Engineer: The target is FliS, a flagellar secretion chaperone from Bacillales: MAINNPYRTYQKQAVTTAKPEELTFMLYQGMVKFIRLSKMSLQNKNIEEAHSYNLRVQDILSELMVTLKQGNTIADHLLPIYDYMKYRLIEANLHKKLDLLEEVEGYAVELSETWSAAMKVNKTNN

The starting binder is a nanobody: DVQLQASGGGSVQAGGSLRLSCVASQNIDSFLLIGWYRQVPGSQRERVALIFDGNLIYAGSVEGRFTISRDNAKNSIYLQMNNLKPEDSAVYYCRAIDGREYWGQGTQVTVSS

Folding the sequences together gives this model.
Amino acid sequence: MAINNPYRTYQKQAVTTAKPEELTFMLYQGMVKFIRLSKMSLQNKNIEEAHSYNLRVQDILSELMVTLKQGNTIADHLLPIYDYMKYRLIEANLHKKLDLLEEVEGYAVELSETWSAAMKVNKTNN
Amino acid sequence: DVQLQASGGGSVQAGGSLRLSCVASQNIDSFLLIGWYRQVPGSQRERVALIFDGNLIYAGSVEGRFTISRDNAKNSIYLQMNNLKPEDSAVYYCRAIDGREYWGQGTQVTVSS
Repeated sequence: MAINNPYRTYQKQAVTTAKPEELTFMLYQGMVKFIRLSKMSLQNKNIEEAHSYNLRVQDILSELMVTLKQGNTIADHLLPIYDYMKYRLIEANLHKKLDLLEEVEGYAVELSETWSAAMKVNKTNN
Repeated sequence: DVQLQASGGGSVQAGGSLRLSCVASQNIDSFLLIGWYRQVPGSQRERVALIFDGNLIYAGSVEGRFTISRDNAKNSIYLQMNNLKPEDSAVYYCRAIDGREYWGQGTQVTVSS
């Protein structure tokens, strides 16, 4: 019998205060997590579980979009990217395509790493 | 479709407290993103408090004063607002996301000095 990771099925409440850019980073990390879970579920032939994790990523993308309509130049660049990721995730669920999940994972990782690097520059004033 | 009904707004003196409630028309236990937002006319929406993947996340402006919670048996989320300040005056909206986004209608909070 495989031993399940208790943190996969159990969530502990954590309380944090986050600046807007820190919340964005947390959402990007959440996307990477759920894309990877979706991929693992699909590889294990757990189709319904894979679709459920995929929908979690789509929910995160919807949350990311809620603050982007405010006339920000960065928002104008990010909105099409988020929209495309969501479209590809919908396609991945329709066709059960692992390679589409891998494509979106690549975008999520790049977003996460780029955002993290930008936050480090801001902290050092360099 | 899920319907969200927000209530509990009102007028209060600075330093006072209010508790906002948001009742969902169906179970929302599995929703990844549930939260409270506020908006002053002419301004952008501000996230106030969010439940995301088991984390409770607060805006810096409300840290230590506001508490988000949920009661899954009642399909409800709450925002306990303590030590209210005039700058907390806004229309407050609850939101939940599960493949689709759902918004409650706003409830007005007015804090007088």

How does it sit?

Analyst: Every structure and binding outcome here is computed, not measured. Numbering runs sequentially along each chain, without an antibody scheme. The binder's CDR2 pairs backbone to backbone with the target's strand around Thr16 and packs against helical Leu23, Met26 and Leu27. CDR1, CDR3 and framework residues cover the target helix bearing Arg56, Asp59, Ile60 and Glu63.

Engineer: With that as the parent sequence, does a first step of Phe52→Ile and Leu56→Ile improve binding?

Analyst: No, predicted binding declines. In the parent's CDR2, Phe52 packs on target Leu27 and Ile60, while Leu56 pairs with the strand. The variant has no reliable pose, and neither mutation can be singled out.

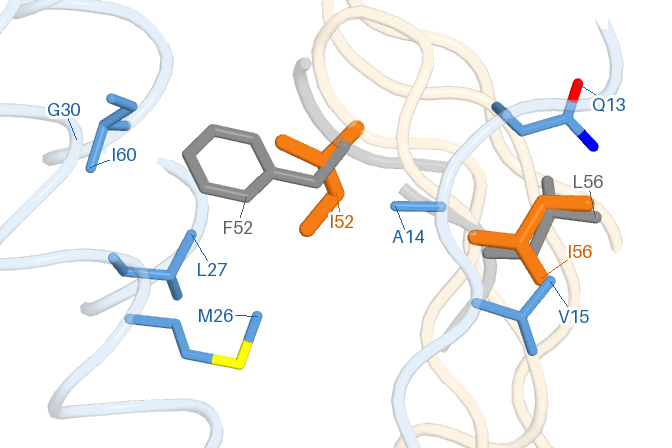
Phe52→Ile and Leu56→Ile near target Val15, Leu27 and Ile60, with old side chains gray, new ones orange and target residues blue. Here and below, any dashes link polar atoms that lie close in one sampled model; the discussion ignores those that don't recur across predictions.

Engineer: Would you expect Asp53→Trp to help it engage?

Analyst: No, it should hinder engagement. This CDR2 aspartate forms a salt bridge with target Lys33 and touches Phe34. Tryptophan yields no dependable pose, plausibly because the charge pairing is gone.

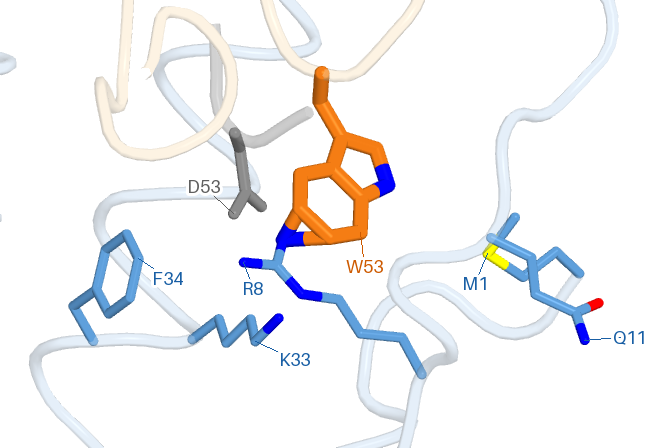
Asp53→Trp near target Lys33 and Phe34.

Engineer: Up, down or flat after Leu33→Ala?

Analyst: Flat, by prediction, so the parent stays. Leu33 in CDR1 rests on target Asp59 and Glu63. Alanine makes no lasting contact, while binder Gln44 gains a hydrogen bond to target Leu68's backbone. The leucine's packing seems dispensable.

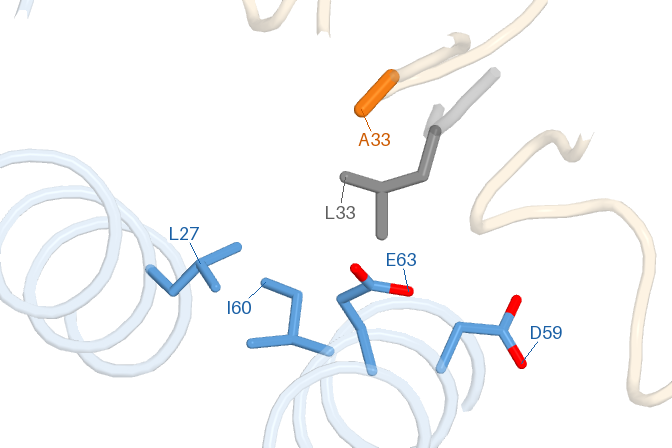
Leu33→Ala near target Asp59, Ile60 and Glu63.

Engineer: Is Leu33→Lys with Ile97→Leu likely to be harmful?

Analyst: Yes, it is predicted to harm binding. Both original residues, in CDR1 and CDR3, lie against target Asp59 and Glu63. Lysine might seem suited to those acids, but the pair gives no trustworthy pose.

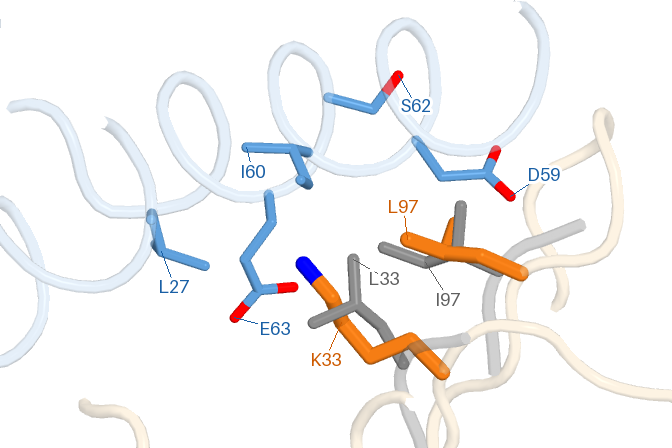
Leu33→Lys and Ile97→Leu near target Asp59 and Glu63.

Engineer: How should Gly99→Ser rank against the parent?

Analyst: Below it in predicted binding. The backbone of Gly99, in CDR3, hydrogen-bonds to target Asp59. With serine the placement becomes uncertain; the loop may need glycine's conformational freedom.

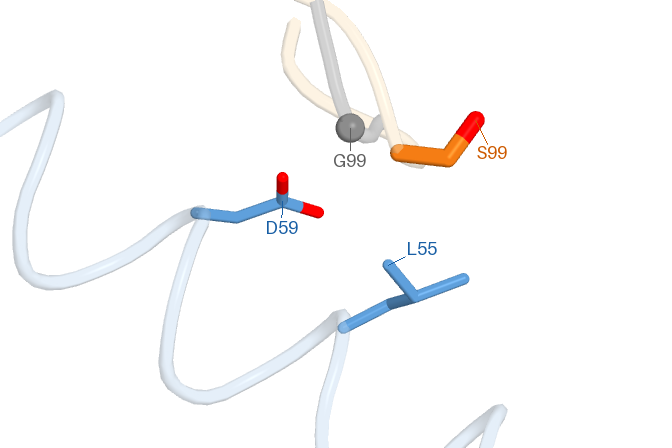
Gly99→Ser near target Leu55 and Asp59.

Engineer: Does Ser30→Val with Phe52→Arg improve binding?

Analyst: No, computed binding falls. Ser30 in CDR1 hydrogen-bonds to target Arg56 through its backbone, and Phe52 covers target Leu27 and Ile60. No convincing pose emerges. A charge on that hydrophobic patch could be costly, though valine may contribute.

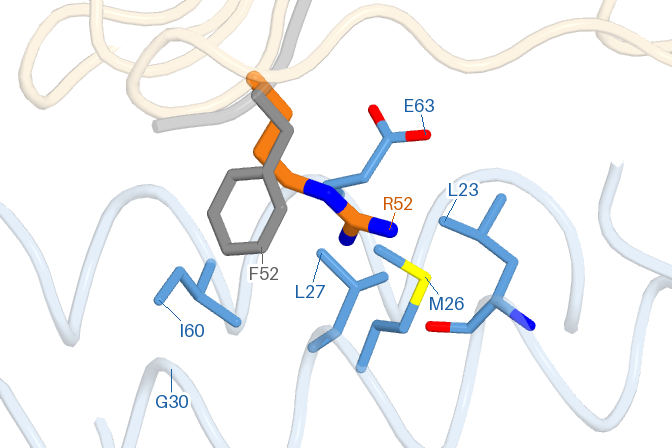
Phe52→Arg, laid onto the parent's pose, near target Leu27 and Ile60.

Engineer: Should Phe52→Met with Ile57→Thr help?

Analyst: No, I expect weaker engagement. Ile57 in CDR2 packs on target Thr16, Leu23 and Met26, beside the patch Phe52 covers. The variant finds no secure pose, perhaps because together the mutations thin out this hydrophobic packing.

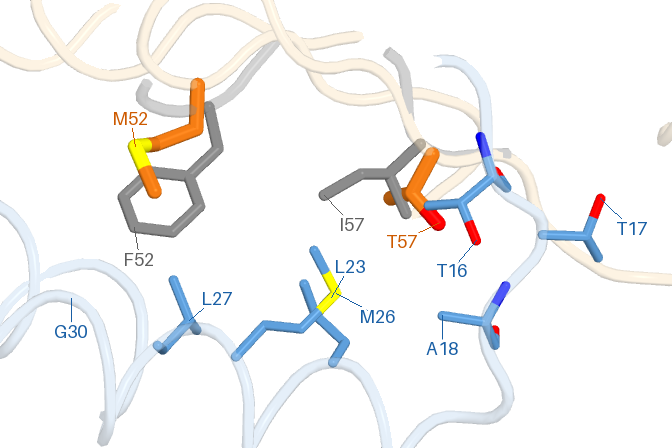
Phe52→Met and Ile57→Thr, laid onto the parent's pose, near target Leu23, Met26 and Leu27.

Engineer: Up, down or flat after Asp98→Arg?

Analyst: Up, by a large predicted margin. Asp98 in CDR3 sits close to the like-charged target Asp59. Arginine only grazes that residue, so relief of repulsion is a likelier explanation than a new bond. The pose also shifts: binder Tyr37 and Arg47 lose their polar links to target Glu63, Arg47 hydrogen-bonds to target Ala18's backbone, and binder Glu101 reaches target Val66. This becomes the parent sequence.

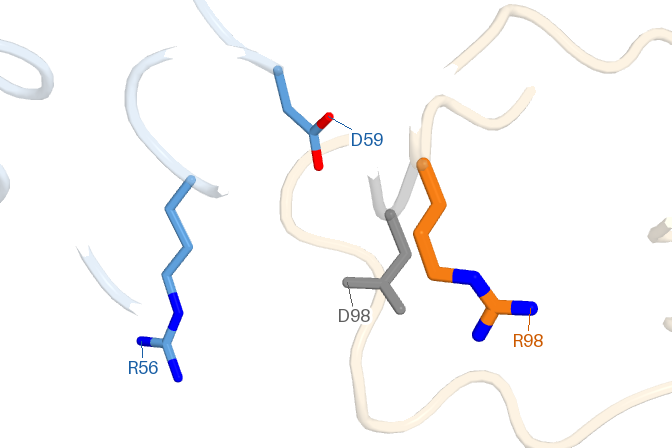
Asp98→Arg near target Arg56 and Asp59.

Engineer: Is Asn55→Arg with Ile97→Leu likely to be harmful?

Analyst: Yes, predicted binding drops sharply. Asn55 in CDR2 only brushes target Ala14, and Ile97 rests on target Asp59. The variant cannot be placed reliably, and this step does not separate the mutations.

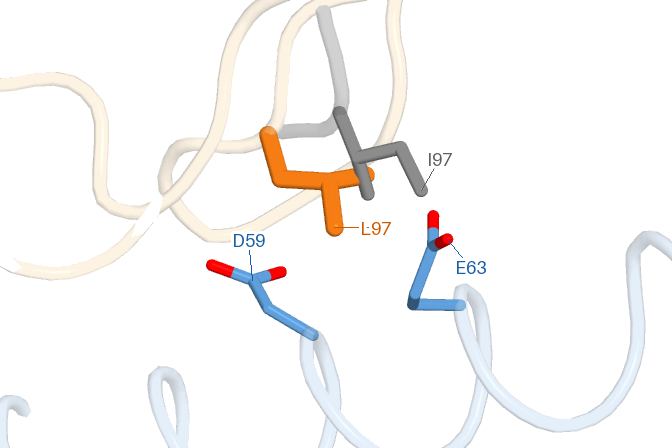
Ile97→Leu near target Asp59 and Glu63.

Engineer: Where does Ile97→Leu alone rank?

Analyst: Far below the parent in predicted binding. Leucine still packs on target Asp59. Elsewhere, binder Leu32 leaves target Arg56 and binder Glu101 leaves target Val66, while CDR2 gains packing on target Met26 and Ala18. These exchanges do not clearly explain so large a drop.

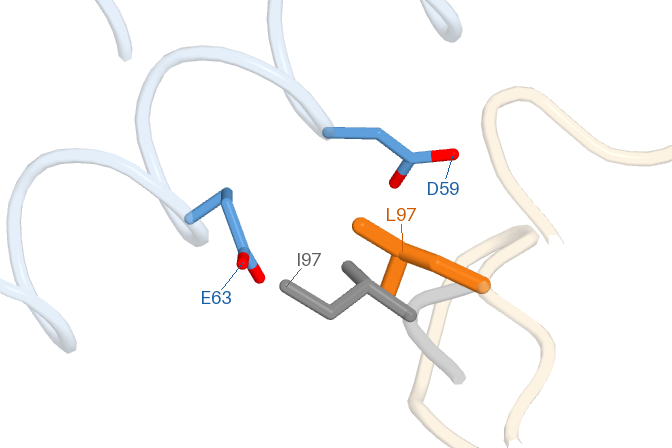
Ile97→Leu near target Asp59 and Glu63.

Engineer: Does Ile97→Tyr with Arg98→Lys improve binding?

Analyst: No, modelled binding is much weaker. Both parent residues lie by target Asp59, and the variant has no credible pose. Lysine keeps the charge, so tyrosine's bulk is a suspect, but an unproven one.

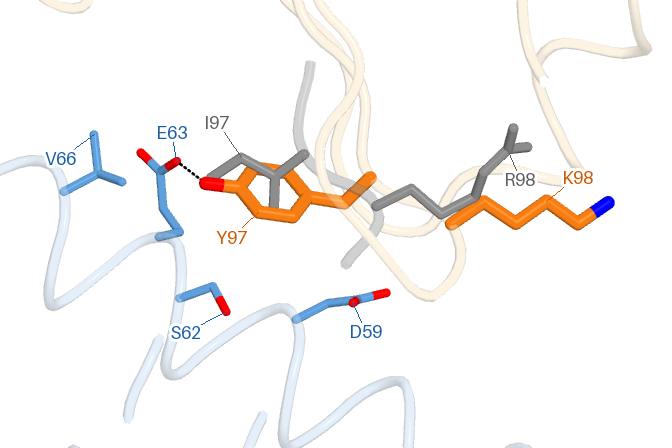
Ile97→Tyr and Arg98→Lys near target Asp59, Ser62 and Glu63.

Engineer: Would you expect Leu33→Ile with Tyr58→Leu to help?

Analyst: Yes, it should help. Ile33 keeps the contact with target Glu63 and adds hydrophobic Ile60. In CDR2, Leu58 preserves tyrosine's packing on target Val15 and its backbone bonds to Thr16 and Ala18. Binder Tyr37 and Arg47 regain hydrogen bonds to target Glu63, though some other strand contacts go. Neither mutation earns sole credit, and both enter the parent sequence.

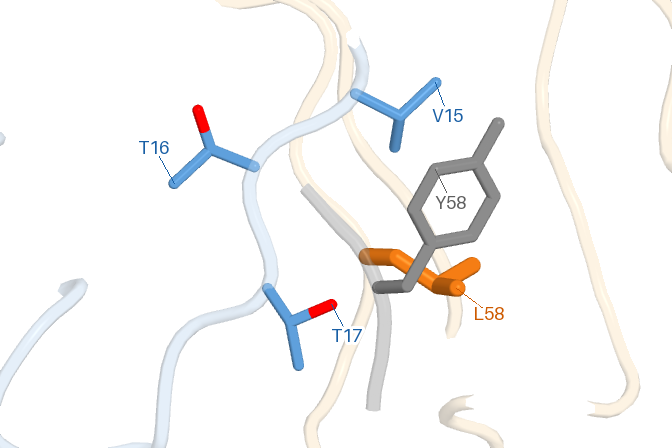
Tyr58→Leu near target Val15, Thr16 and Thr17.

Engineer: Up, down or flat after Ile33→Pro with Arg98→His?

Analyst: Far down, in the prediction. Ile33 packs on target Ile60 and Glu63, and Arg98 skims target Asp59. The variant has no well-defined pose. Proline may distort CDR1, and histidine is mostly uncharged; either could matter.

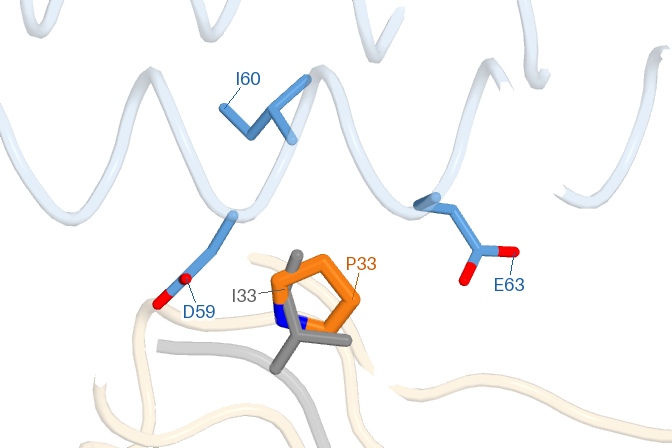
Ile33→Pro near target Asp59, Ile60 and Glu63.

Engineer: Is Asp53→Leu likely to be harmful?

Analyst: Yes, the predicted harm is severe. Leucine might suit target Phe34, but it cannot form the salt bridge to Lys33, and no dependable pose remains. Together with the tryptophan result, this suggests the charge matters.

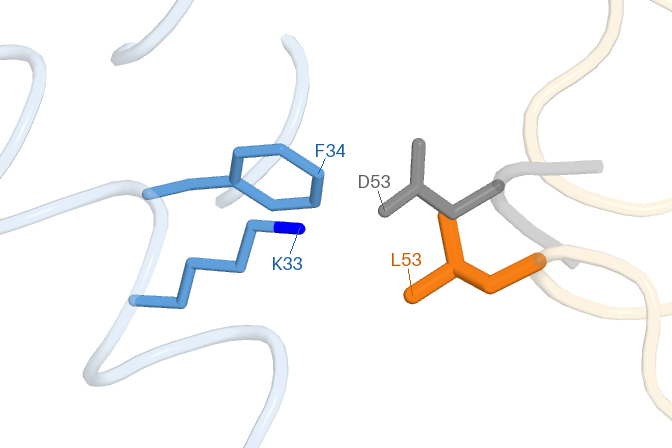
Asp53→Leu near target Lys33 and Phe34.

Engineer: How should Leu32→Ser rank?

Analyst: Level in predicted binding, so the parent stays. Leu32 in CDR1 packs on target Phe34, Arg56 and Ile60. Serine instead touches and hydrogen-bonds to target Asp59, which may offset the lost packing.

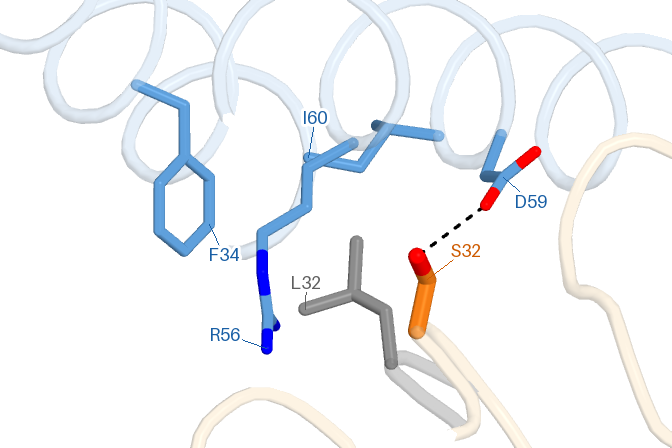
Leu32→Ser near target Phe34, Arg56, Asp59 and Ile60.

Engineer: Does Ile33→Phe improve binding?

Analyst: No, predicted binding falls steeply. The ring keeps target Ile60 and Glu63 and reaches Leu27. However, binder Arg47 and Leu50 lose contacts with target Glu63, and binder Gln44 leaves target Lys69. The added bulk may displace neighbouring parts of the interface.

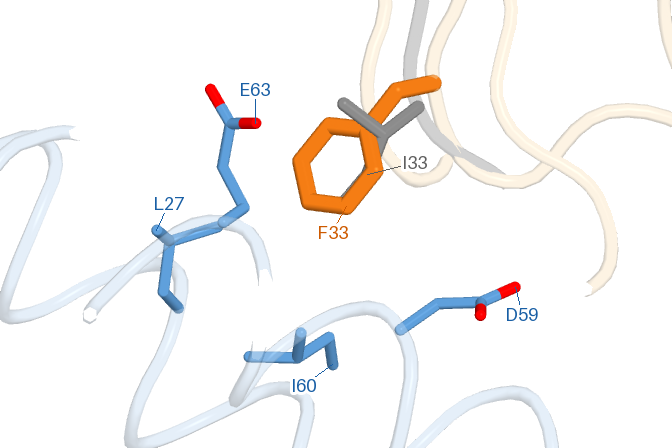
Ile33→Phe near target Leu27, Ile60 and Glu63.

Engineer: Should Phe52→Val with Ile97→Phe help?

Analyst: No, it should hinder engagement badly. Valine offers less to cover target Leu27 and Ile60, while phenylalanine adds bulk where Ile97 meets target Asp59, Ser62 and Glu63. Without a reliable pose, the cause stays open.

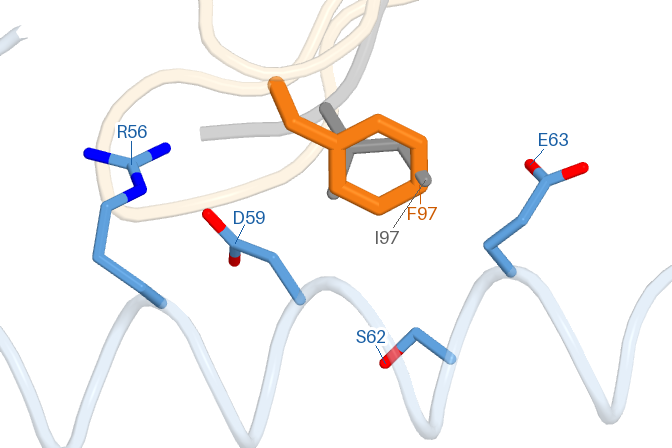
Ile97→Phe near target Asp59, Ser62 and Glu63.

Engineer: Up, down or flat after Leu32→Phe with Ile97→Leu?

Analyst: Up, as predicted, and both mutations are kept. Phe32 retains target Phe34, Arg56 and Ile60, a surface that could suit an aromatic ring. Leu97 keeps target Asp59 but loses Ser62 and Glu63. Binder Ile33 gains packing on target Asp59, and binder Tyr37 on target Val66. Ile97→Leu alone fares badly in an earlier parent, but that background differs, so Phe32 cannot take sole credit.

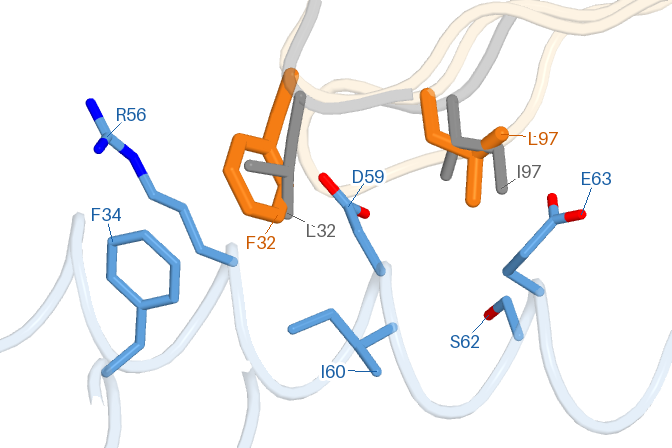
Leu32→Phe and Ile97→Leu near target Phe34, Arg56, Asp59 and Ile60.

Engineer: Which design is best overall?

Analyst: That last one, with a confidently modelled interface and predicted binding far above the start. It carries Leu32→Phe, Leu33→Ile, Tyr58→Leu, Ile97→Leu and Asp98→Arg: DVQLQASGGGSVQAGGSLRLSCVASQNIDSFFIIGWYRQVPGSQRERVALIFDGNLILAGSVEGRFTISRDNAKNSIYLQMNNLKPEDSAVYYCRALRGREYWGQGTQVTVSS

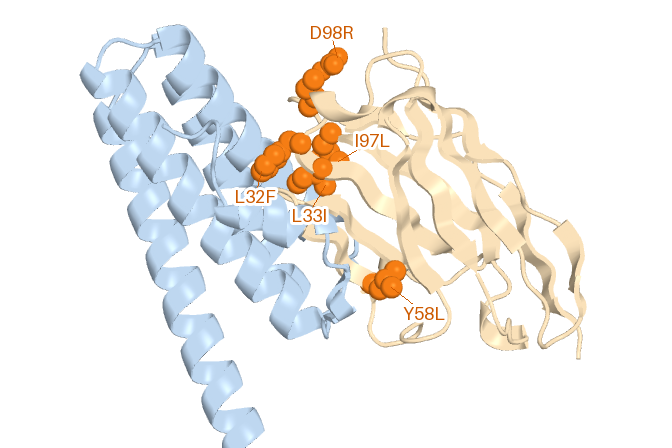
The whole final complex, target pale blue and binder pale orange, with side chains that differ from the start as orange spheres.

Engineer: What does this target want from a binder?

Analyst: The predictions favor arginine over aspartate at binder position 98, beside target Asp59, along with aspartate at 53 for target Lys33 and glycine at 99. Framework Tyr37 and Arg47, with CDR3's Arg95, supply polar partners for target Glu63, though none is varied here.

They also favor hydrophobic cover, with binder Phe52 on target Leu27 and Ile60 and binder Ile57 on target Met26, although these positions change only in paired mutations. Binder positions 56 and 58 pair with the target strand through their backbones, and leucine serves at both. Position 32 accommodates leucine, serine or phenylalanine, 33 suits a modest aliphatic side chain, and 97 takes isoleucine or leucine depending on its surroundings.

The predictions argue against an acid at binder position 98, a hydrophobic residue at 53 and phenylalanine at 33, and more tentatively against aromatics at 97 or replacing Phe52.